The target is the N-terminal of MaoC-like dehydratase domain-containing protein from Actinomycetes.

Target sequence: MPKAHHQPRPVGTGTISEQLPEDIRAQIGRRFPGGYYTAEPYRAWLLADAAADRPHAPAVHPLHAWLATTGGIGITWDEFFAWFGATAADGPMFGEHETVLHRRLRTDRRYRVSGSVVSAVRKRGRAAGLFDLVEYQLELHDDADGGHVATCWNSIVFPRGG

Starting nanobody, numbered sequentially along its chain: EVKLVESGGGLVQPGGSLRLSCAASGFGYVILDEAWYRQTPGKQRDLVADIFNPDDIKYGDSVKGRFTISRDNTKNTVYLQMNSLKPEDTAVYYCTARFIPPRGDPEEYDSWGQGTQVTVSS

Backbone model:
């Protein structure tokens, strides 16, 4: 699903874009270290069973792909938050995510994980105060044949106070 | 689209060293891996070095042990350190990257730099 590019309304509502500090702007385009993911049989089965169980379904549950990309991202959440000058105590909040899935995940395969920060914007809301909205995208490829398995787009909100 | 700009080429004596840089820019794109290729007139581009991450690097046979590829993820810049240069290393060096556009379209693309000349001459 495309992300809505809605301009803040100028009168009495919504959020207002503010200038993004250079140290945060510099993170746009930054590569995750990446890594590899191999699914454990029981974990993969449990996720698939909980989400969908159609005898002939060609698709794997999007949560499984999200977990695979997250598992191979190559940094901890604390390290990722630090890219944006934040800690877990600052209360970062995961937002929307979207997955495009092309292949089933298999428990006998290793997958390559890569990705980048793709955007960041600073906004101020009446109730929310100042915050940064960061989007990042992770890719999953079959390590054996190089085939593209999934694209996982994600967003995260960093509260910045007041 | 991802744009690649090479720099660092030039003239050097045999046994010398050069460091090539490849700066990548592209709004919202995810770069999957990068490589250096080189080409002499009338020949195909040959792989010099390919990097997915620091633990997954490939070198062409003729440069292994002399050249080192590395990447600075904070600057989206790939480097090729070339040591012990030989006249046979004379070529135009091209940076290339595979990438995926932001959100929705999973199609993979290649981008190539304009190339930088390396000349090793006695």
């Amino acid at each position: 699903m495309p992300k809505a590019h809605h301009q803040p309304r100028p009168v009495g509502t919504g959020t207002i874009s503010e200038q993004l500090p250079e140290d945060i702007r510099a993170q746009i385009g930054r590569r995750f270290p990446g890594g590899y993911y191999t699914a454990e049989p029981y974990r993969a089965w449990l996720l698939a069973d909980a989400a969908a169980d159609r005898p002939h379904a060609p698709a794997v549950h999007p949560l499984h792909a999200w977990l695979a990309t997250t598992g191979g991202i190559g940094i901890t959440w604390d390290e990722f938050f630090a890219w944006f000058g934040a800690t877990a105590a600052d209360g970062p909040m995961f937002g929307e995510h979207e997955t495009v899935l092309h292949r089933r995940l298999r428990t006998d395969r290793r997958y390559r994980v890569s990705g980048s920060v793709v955007s960041a914007v600073r906004k101020r809301g009446r109730a929310a105060g100042l915050f940064d909205l960061v989007e990042y995208q992770l890719e999953l490829h079959d390590d054996a044949d190089g085939g593209h398995v999934a694209t996982c787009w994600n967003s995260i909100v960093f509260p910045r106070g007041g | 689209e991802v744009k690649l700009v090479e720099s660092g080429g030039g003239l050097v004596q045999p046994g010398g060293s050069l460091r090539l840089s490849c700066a990548a820019s592209g709004f919202g794109y995810v770069i999957l891996d990068e490589a250096w290729y080189r080409q002499t007139p009338g020949k195909q581009r040959d792989l010099v070095a390919d990097i997915f991450n620091p633990d997954d690097i490939k070198y062409g046979d003729s440069v292994k042990g002399r050249f080192t590829i590395s990447r600075d993820n904070t600057k989206n810049t790939v480097y090729l350190q070339m040591n012990s240069l030989k006249p046979e290393d004379t070529a135009v060096y091209y940076c290339t990257a595979r990438f995926i556009p932001p959100r929705g379209d999973p199609e993979e693309y290649d981008s190539w730099g304009q190339g930088t000349q390396v000349t090793v001459s006695s």

Every structure and outcome here comes from computation, and none has been confirmed by experiment.

## Mutant 1: D33Y/F52E

Briefly, what does D33Y/F52E do to binding?

Prediction: It impairs it severely. In the parent sequence, CDR1 Asp33 only grazes target Arg31 and Arg112, while CDR2 Phe52 rests against target Tyr36, Arg112 and Ser114. The mutant has no reliable bound structure, and we cannot separate the effects of the two replacements.

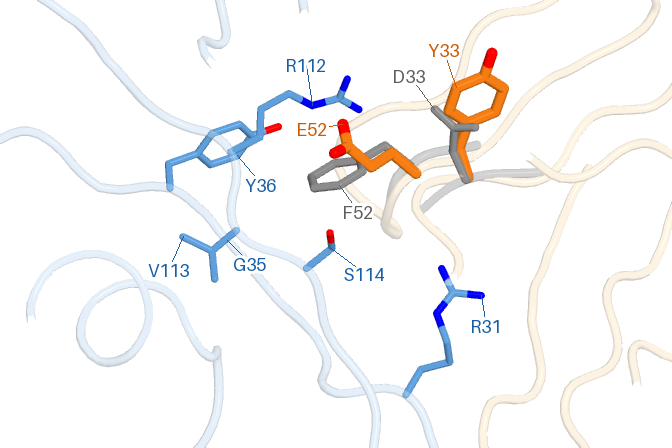
D33Y/F52E overlaid on the parent's pose, with old side chains gray, new ones orange and target residues, including Arg31, Tyr36 and Arg112, blue. Dashes in these pictures mark polar contacts in a single prediction; the text follows the consensus of the predictions, so the two can differ.

## Mutant 2: F52N

Does F52N alone make a better binder?

Prediction: No, a far worse one. With a small polar amide replacing the CDR2 ring, the nanobody cannot be placed with confidence. The target surface around Tyr36 and Arg112 probably prefers a broad, flat partner.

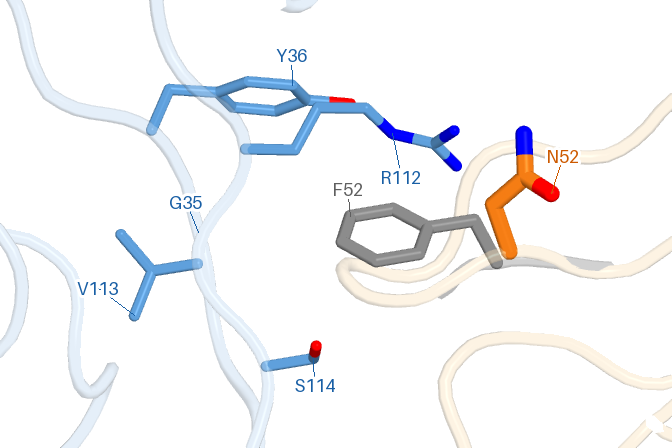
F52N overlaid on the parent's pose, beside target Tyr36, Arg112 and Ser114.

## Mutant 3: G28F/R98E

Does G28F/R98E represent an improvement?

Prediction: No, a large regression. CDR1 Gly28 originally brushes target Val118, and CDR3 Arg98 lies near the similarly charged target Arg112. Reversing that charge looks attractive, yet no convincing complex forms. Either the acid or the bulky ring replacing a flexible glycine could be responsible.

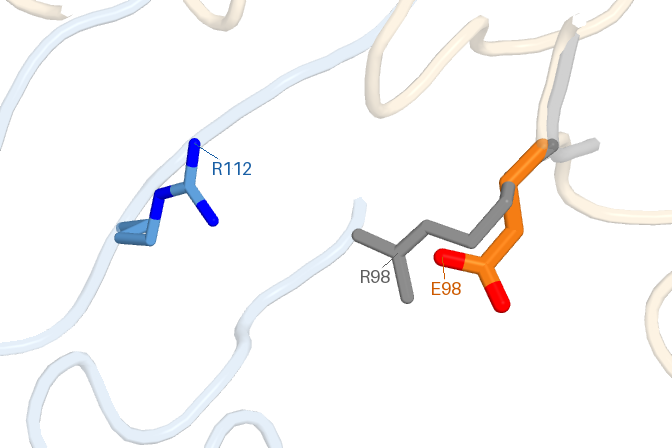
R98E overlaid on the parent's pose, near target Arg112.

## Mutant 4: I31Y/R103Y

Which direction does binding move with I31Y/R103Y?

Prediction: Sharply downward. CDR1 Ile31 normally holds target Arg31 through packing and a backbone hydrogen bond. CDR3 Arg103 forms a salt bridge with target Glu98, makes a backbone hydrogen bond to Gln137 and leans on Trp153. The tyrosines add bulk at one site and remove charge at the other, and no dependable pose remains.

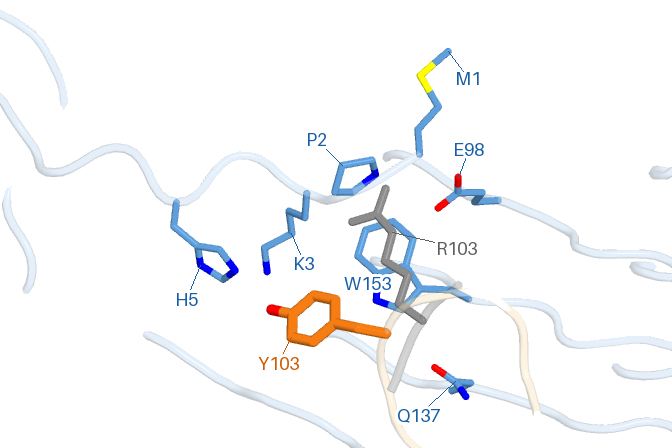
R103Y overlaid on the parent's pose, near target Glu98, Gln137 and Trp153.

## Mutant 5: L32F

Does L32F gain or lose affinity against the parent sequence?

Prediction: It gains affinity. CDR1 Leu32 touches target Glu139 and His141, whereas Phe32 settles on His141 alone, perhaps benefiting from ring-against-ring packing. Elsewhere, binder Asn76 reaches target Arg31, and binder Arg98 is no longer close to target Arg112, although binder Phe52 and Asp56 lose contact with target Tyr36. L32F joins the parent sequence.

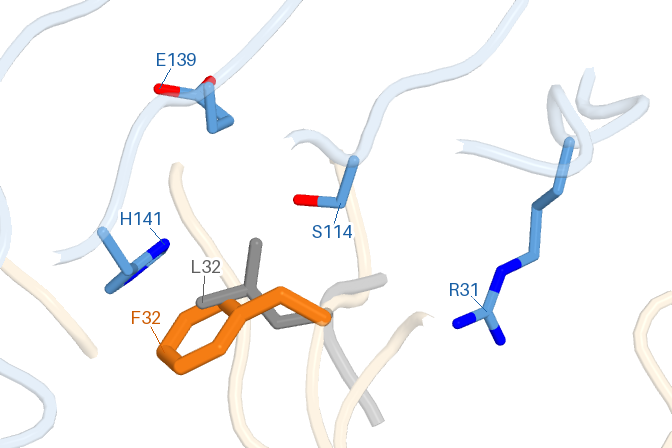
L32F with target Arg31, Ser114, Glu139 and His141.

## Mutant 6: F52V/N53Q

Should we worry about F52V/N53Q, or welcome it?

Prediction: Worry, since binding worsens greatly. In the parent's CDR2, Phe52 now lies against target Arg112 and His141, and Asn53 against target Ser114. Shrinking the first while lengthening the second leaves no trustworthy bound arrangement.

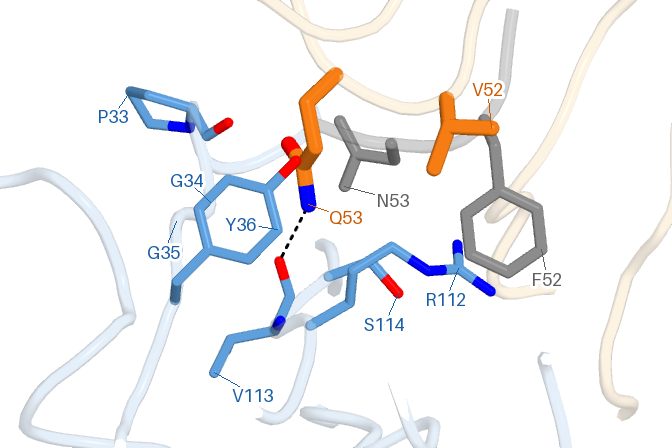
F52V/N53Q with target Tyr36, Arg112 and Ser114.

## Mutant 7: F32Y/F52D

In brief, how does F32Y/F52D affect binding?

Prediction: It impairs it badly. Both parent rings, in CDR1 and CDR2, touch target His141, and the mutant finds no clear placement. An aspartate might in principle pair with target Arg112, but the F52N result suggests that losing this ring is costly. The added hydroxyl at binder position 32 cannot be judged separately.

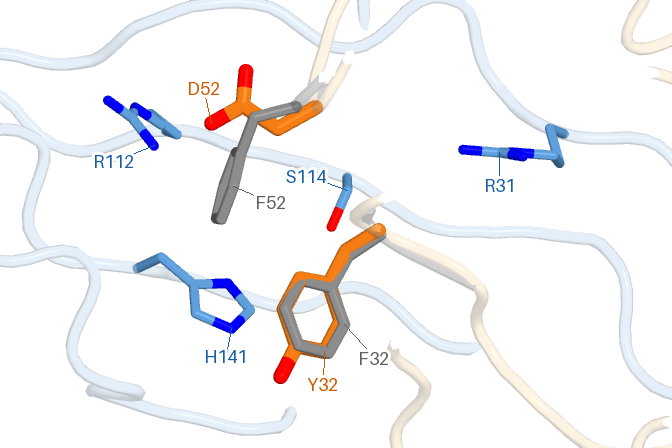
F32Y/F52D overlaid on the parent's pose, near target Arg112 and His141.

## Mutant 8: N53S

Does N53S make this nanobody a better binder?

Prediction: No, a much worse one. CDR2 Asn53 sits against target Ser114, and with the shorter serine the whole pose becomes uncertain. That modest contact does not explain so large a loss; the asparagine may also help shape its loop.

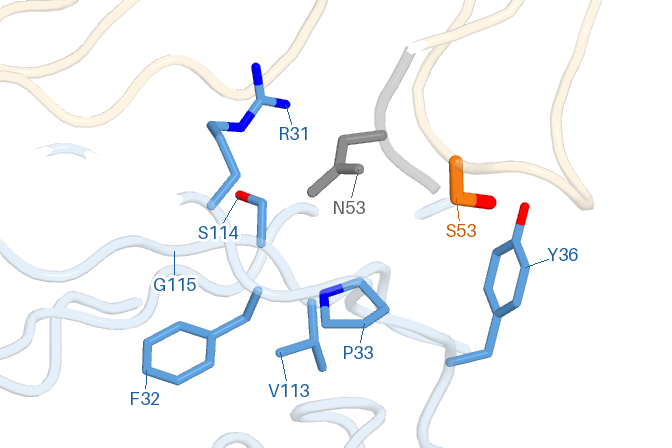
N53S with target Arg31, Pro33 and Ser114.

## Mutant 9: P102V

Is P102V an improvement in binding?

Prediction: No, a major regression. CDR3 Pro102 hardly reaches target Gln137, while valine packs against both Gln137 and Val118. Binder Val30, however, loses its contact with target Glu139. Proline's restraint on the loop may be worth more than the added packing.

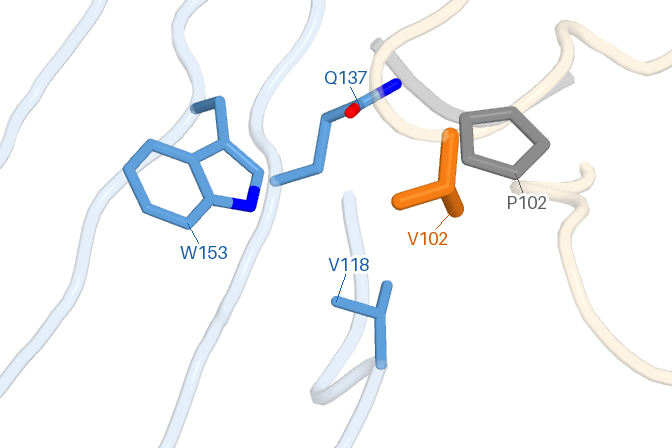
P102V with target Val118, Gln137 and Trp153.

## Mutant 10: R103M

Which way does R103M move binding?

Prediction: Steeply downward. Methionine keeps a long CDR3 side chain that could lie on target Trp153, but it cannot form arginine's salt bridge with target Glu98. No credible complex emerges, which suggests that the charged end matters.

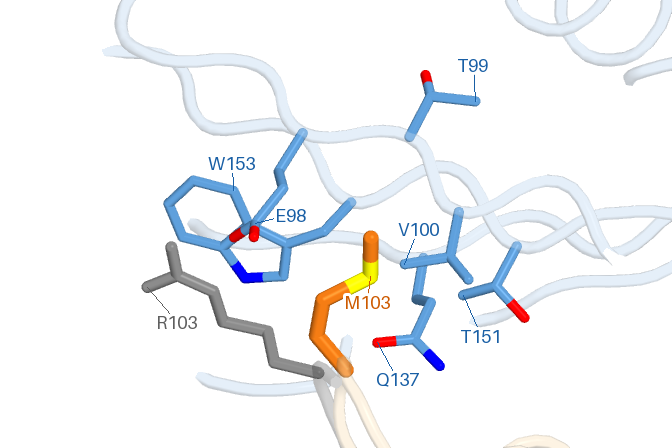
R103M with target Glu98, Gln137 and Trp153.

## Mutant 11: F32H/I100K

Is affinity gained or lost with F32H/I100K?

Prediction: Affinity is lost. CDR1 His32 keeps the packing on target His141, adds Arg112, and hydrogen-bonds to Ser114 and His141. CDR2 also regains contact with target Tyr36. In CDR3, Lys100 touches target Glu139 and His148 as isoleucine does, without forming a salt bridge. These contacts do not explain the decline, though the cost of burying polar groups might.

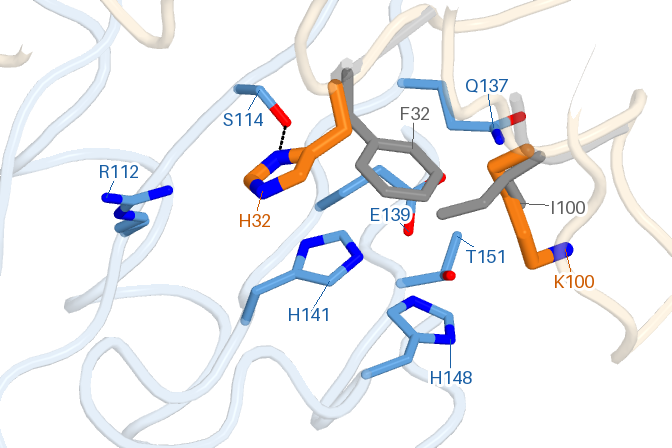
F32H/I100K with target Ser114, Glu139, His141 and His148.

## Mutant 12: E108S

Is E108S cause for hope or for concern?

Prediction: Concern, as binding becomes far weaker. CDR3 Glu108 hydrogen-bonds to target His141 in the parent, and the serine mutant has no well-defined pose. A short, neutral side chain probably lacks the reach or charge to take its place.

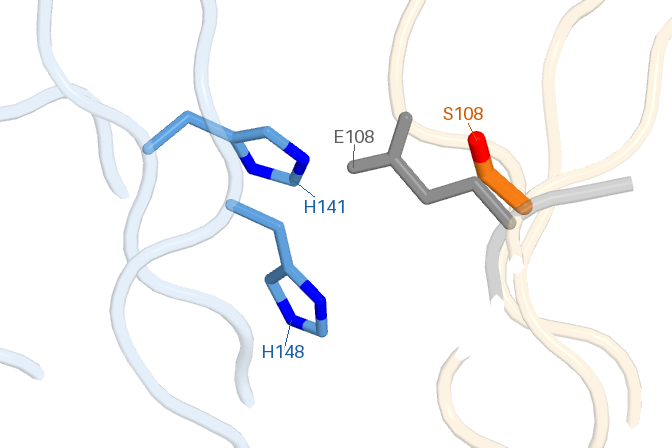
E108S with target His141 and His148.

## Mutant 13: I100T

In short, what does I100T mean for binding?

Prediction: It improves it. CDR3 Ile100 offers only nonpolar packing to target Glu139 and His148. Threonine still lies against Glu139 and hydrogen-bonds to both it and target Gln137, while binder Glu108 gains a hydrogen bond to His148. A compact side chain with a hydroxyl seems to suit this polar strand. I100T is carried forward.

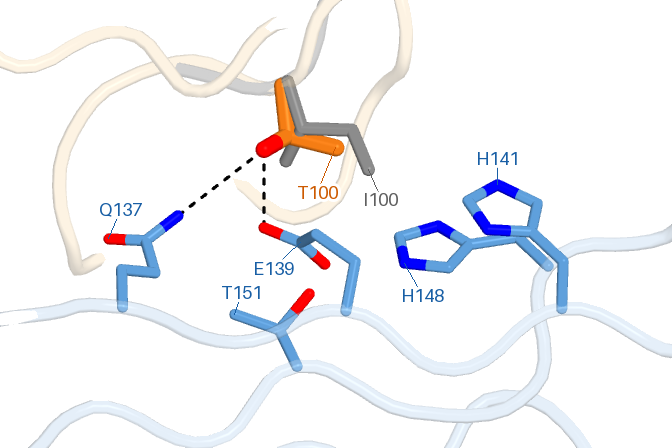
I100T with target Gln137, Glu139 and His148.

## Mutant 14: E34D/R98K

Does E34D/R98K give us a better binder?

Prediction: Yes, it does. CDR1 Asp34 keeps glutamate's salt bridge to target Arg31 on a shorter side chain. CDR3 position 98 has no lasting target contact before or after. Elsewhere, binder Phe52 returns to target Tyr36, and framework Thr74 gains a hydrogen bond to target Arg30, so the benefit may be indirect. Neither replacement can be credited alone, and both enter the parent sequence.

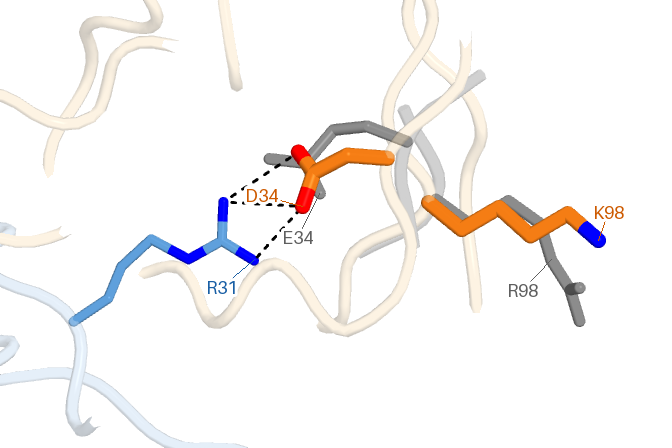
E34D/R98K with target Arg31.

## Mutant 15: I31V

Does I31V improve on the parent sequence?

Prediction: No, binding is about the same. In CDR1, valine preserves isoleucine's packing and backbone hydrogen bond with target Arg31, so the extra carbon appears dispensable. Binder Thr100 loses its hydrogen bond to target Glu139 with no evident net cost. The parent keeps Ile31.

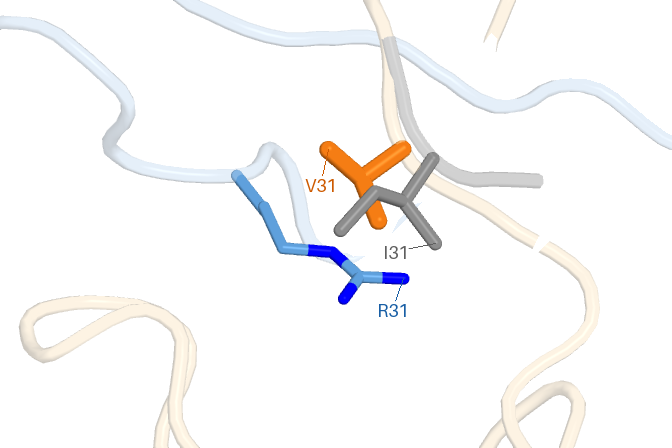
I31V with target Arg31.

## Mutant 16: F52G

In which direction does F52G take binding?

Prediction: Downward. CDR2 Phe52 covers target Gly35, Tyr36, Arg112 and Val113, whereas glycine merely skims Arg112. Binder Asp56 also loses its hydrogen bond to Tyr36. Binder Pro54 now meets target Gly35 and Tyr36, and binder Asn53 meets target Ser114, which may partly compensate for the missing ring. Phe52 stays.

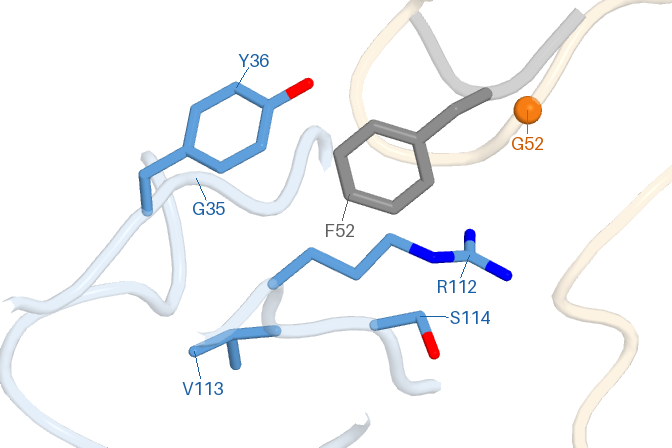
F52G with target Gly35, Tyr36, Arg112 and Val113.

## What the predictions favor

The best design carries L32F/E34D/R98K/I100T. It is predicted to bind far better than the starting nanobody, with moderate confidence in the modelled interface.

Final sequence: EVKLVESGGGLVQPGGSLRLSCAASGFGYVIFDDAWYRQTPGKQRDLVADIFNPDDIKYGDSVKGRFTISRDNTKNTVYLQMNSLKPEDTAVYYCTAKFTPPRGDPEEYDSWGQGTQVTVSS

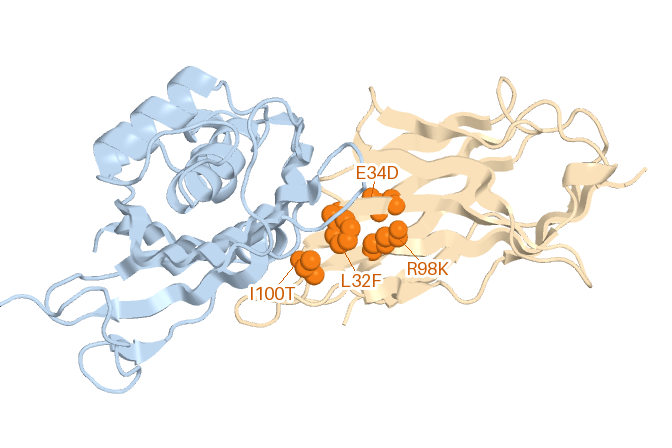
The final complex, with the target pale blue, the binder pale orange and the side chains that differ from the start as orange spheres.

The predictions favor phenylalanine at two binder positions: 32, against target His141, and 52, across target Tyr36 and Arg112. In CDR3, they favor a small hydrogen-bonding residue at 100 for target Glu139, arginine at 103 for target Glu98 and Trp153, and glutamate at 108 for target His141 and His148. Target Arg31 is met by an acid at binder position 34 and by isoleucine or valine at 31, with framework residues supporting that same target loop.

The predictions argue against removing the binder's ring at 52, shortening Asn53, exchanging Pro102 for valine, or giving up the charged side chains at 103 and 108. They also caution against choosing a replacement for its added contacts alone, since a mutant can make new ones and still be predicted to bind less well.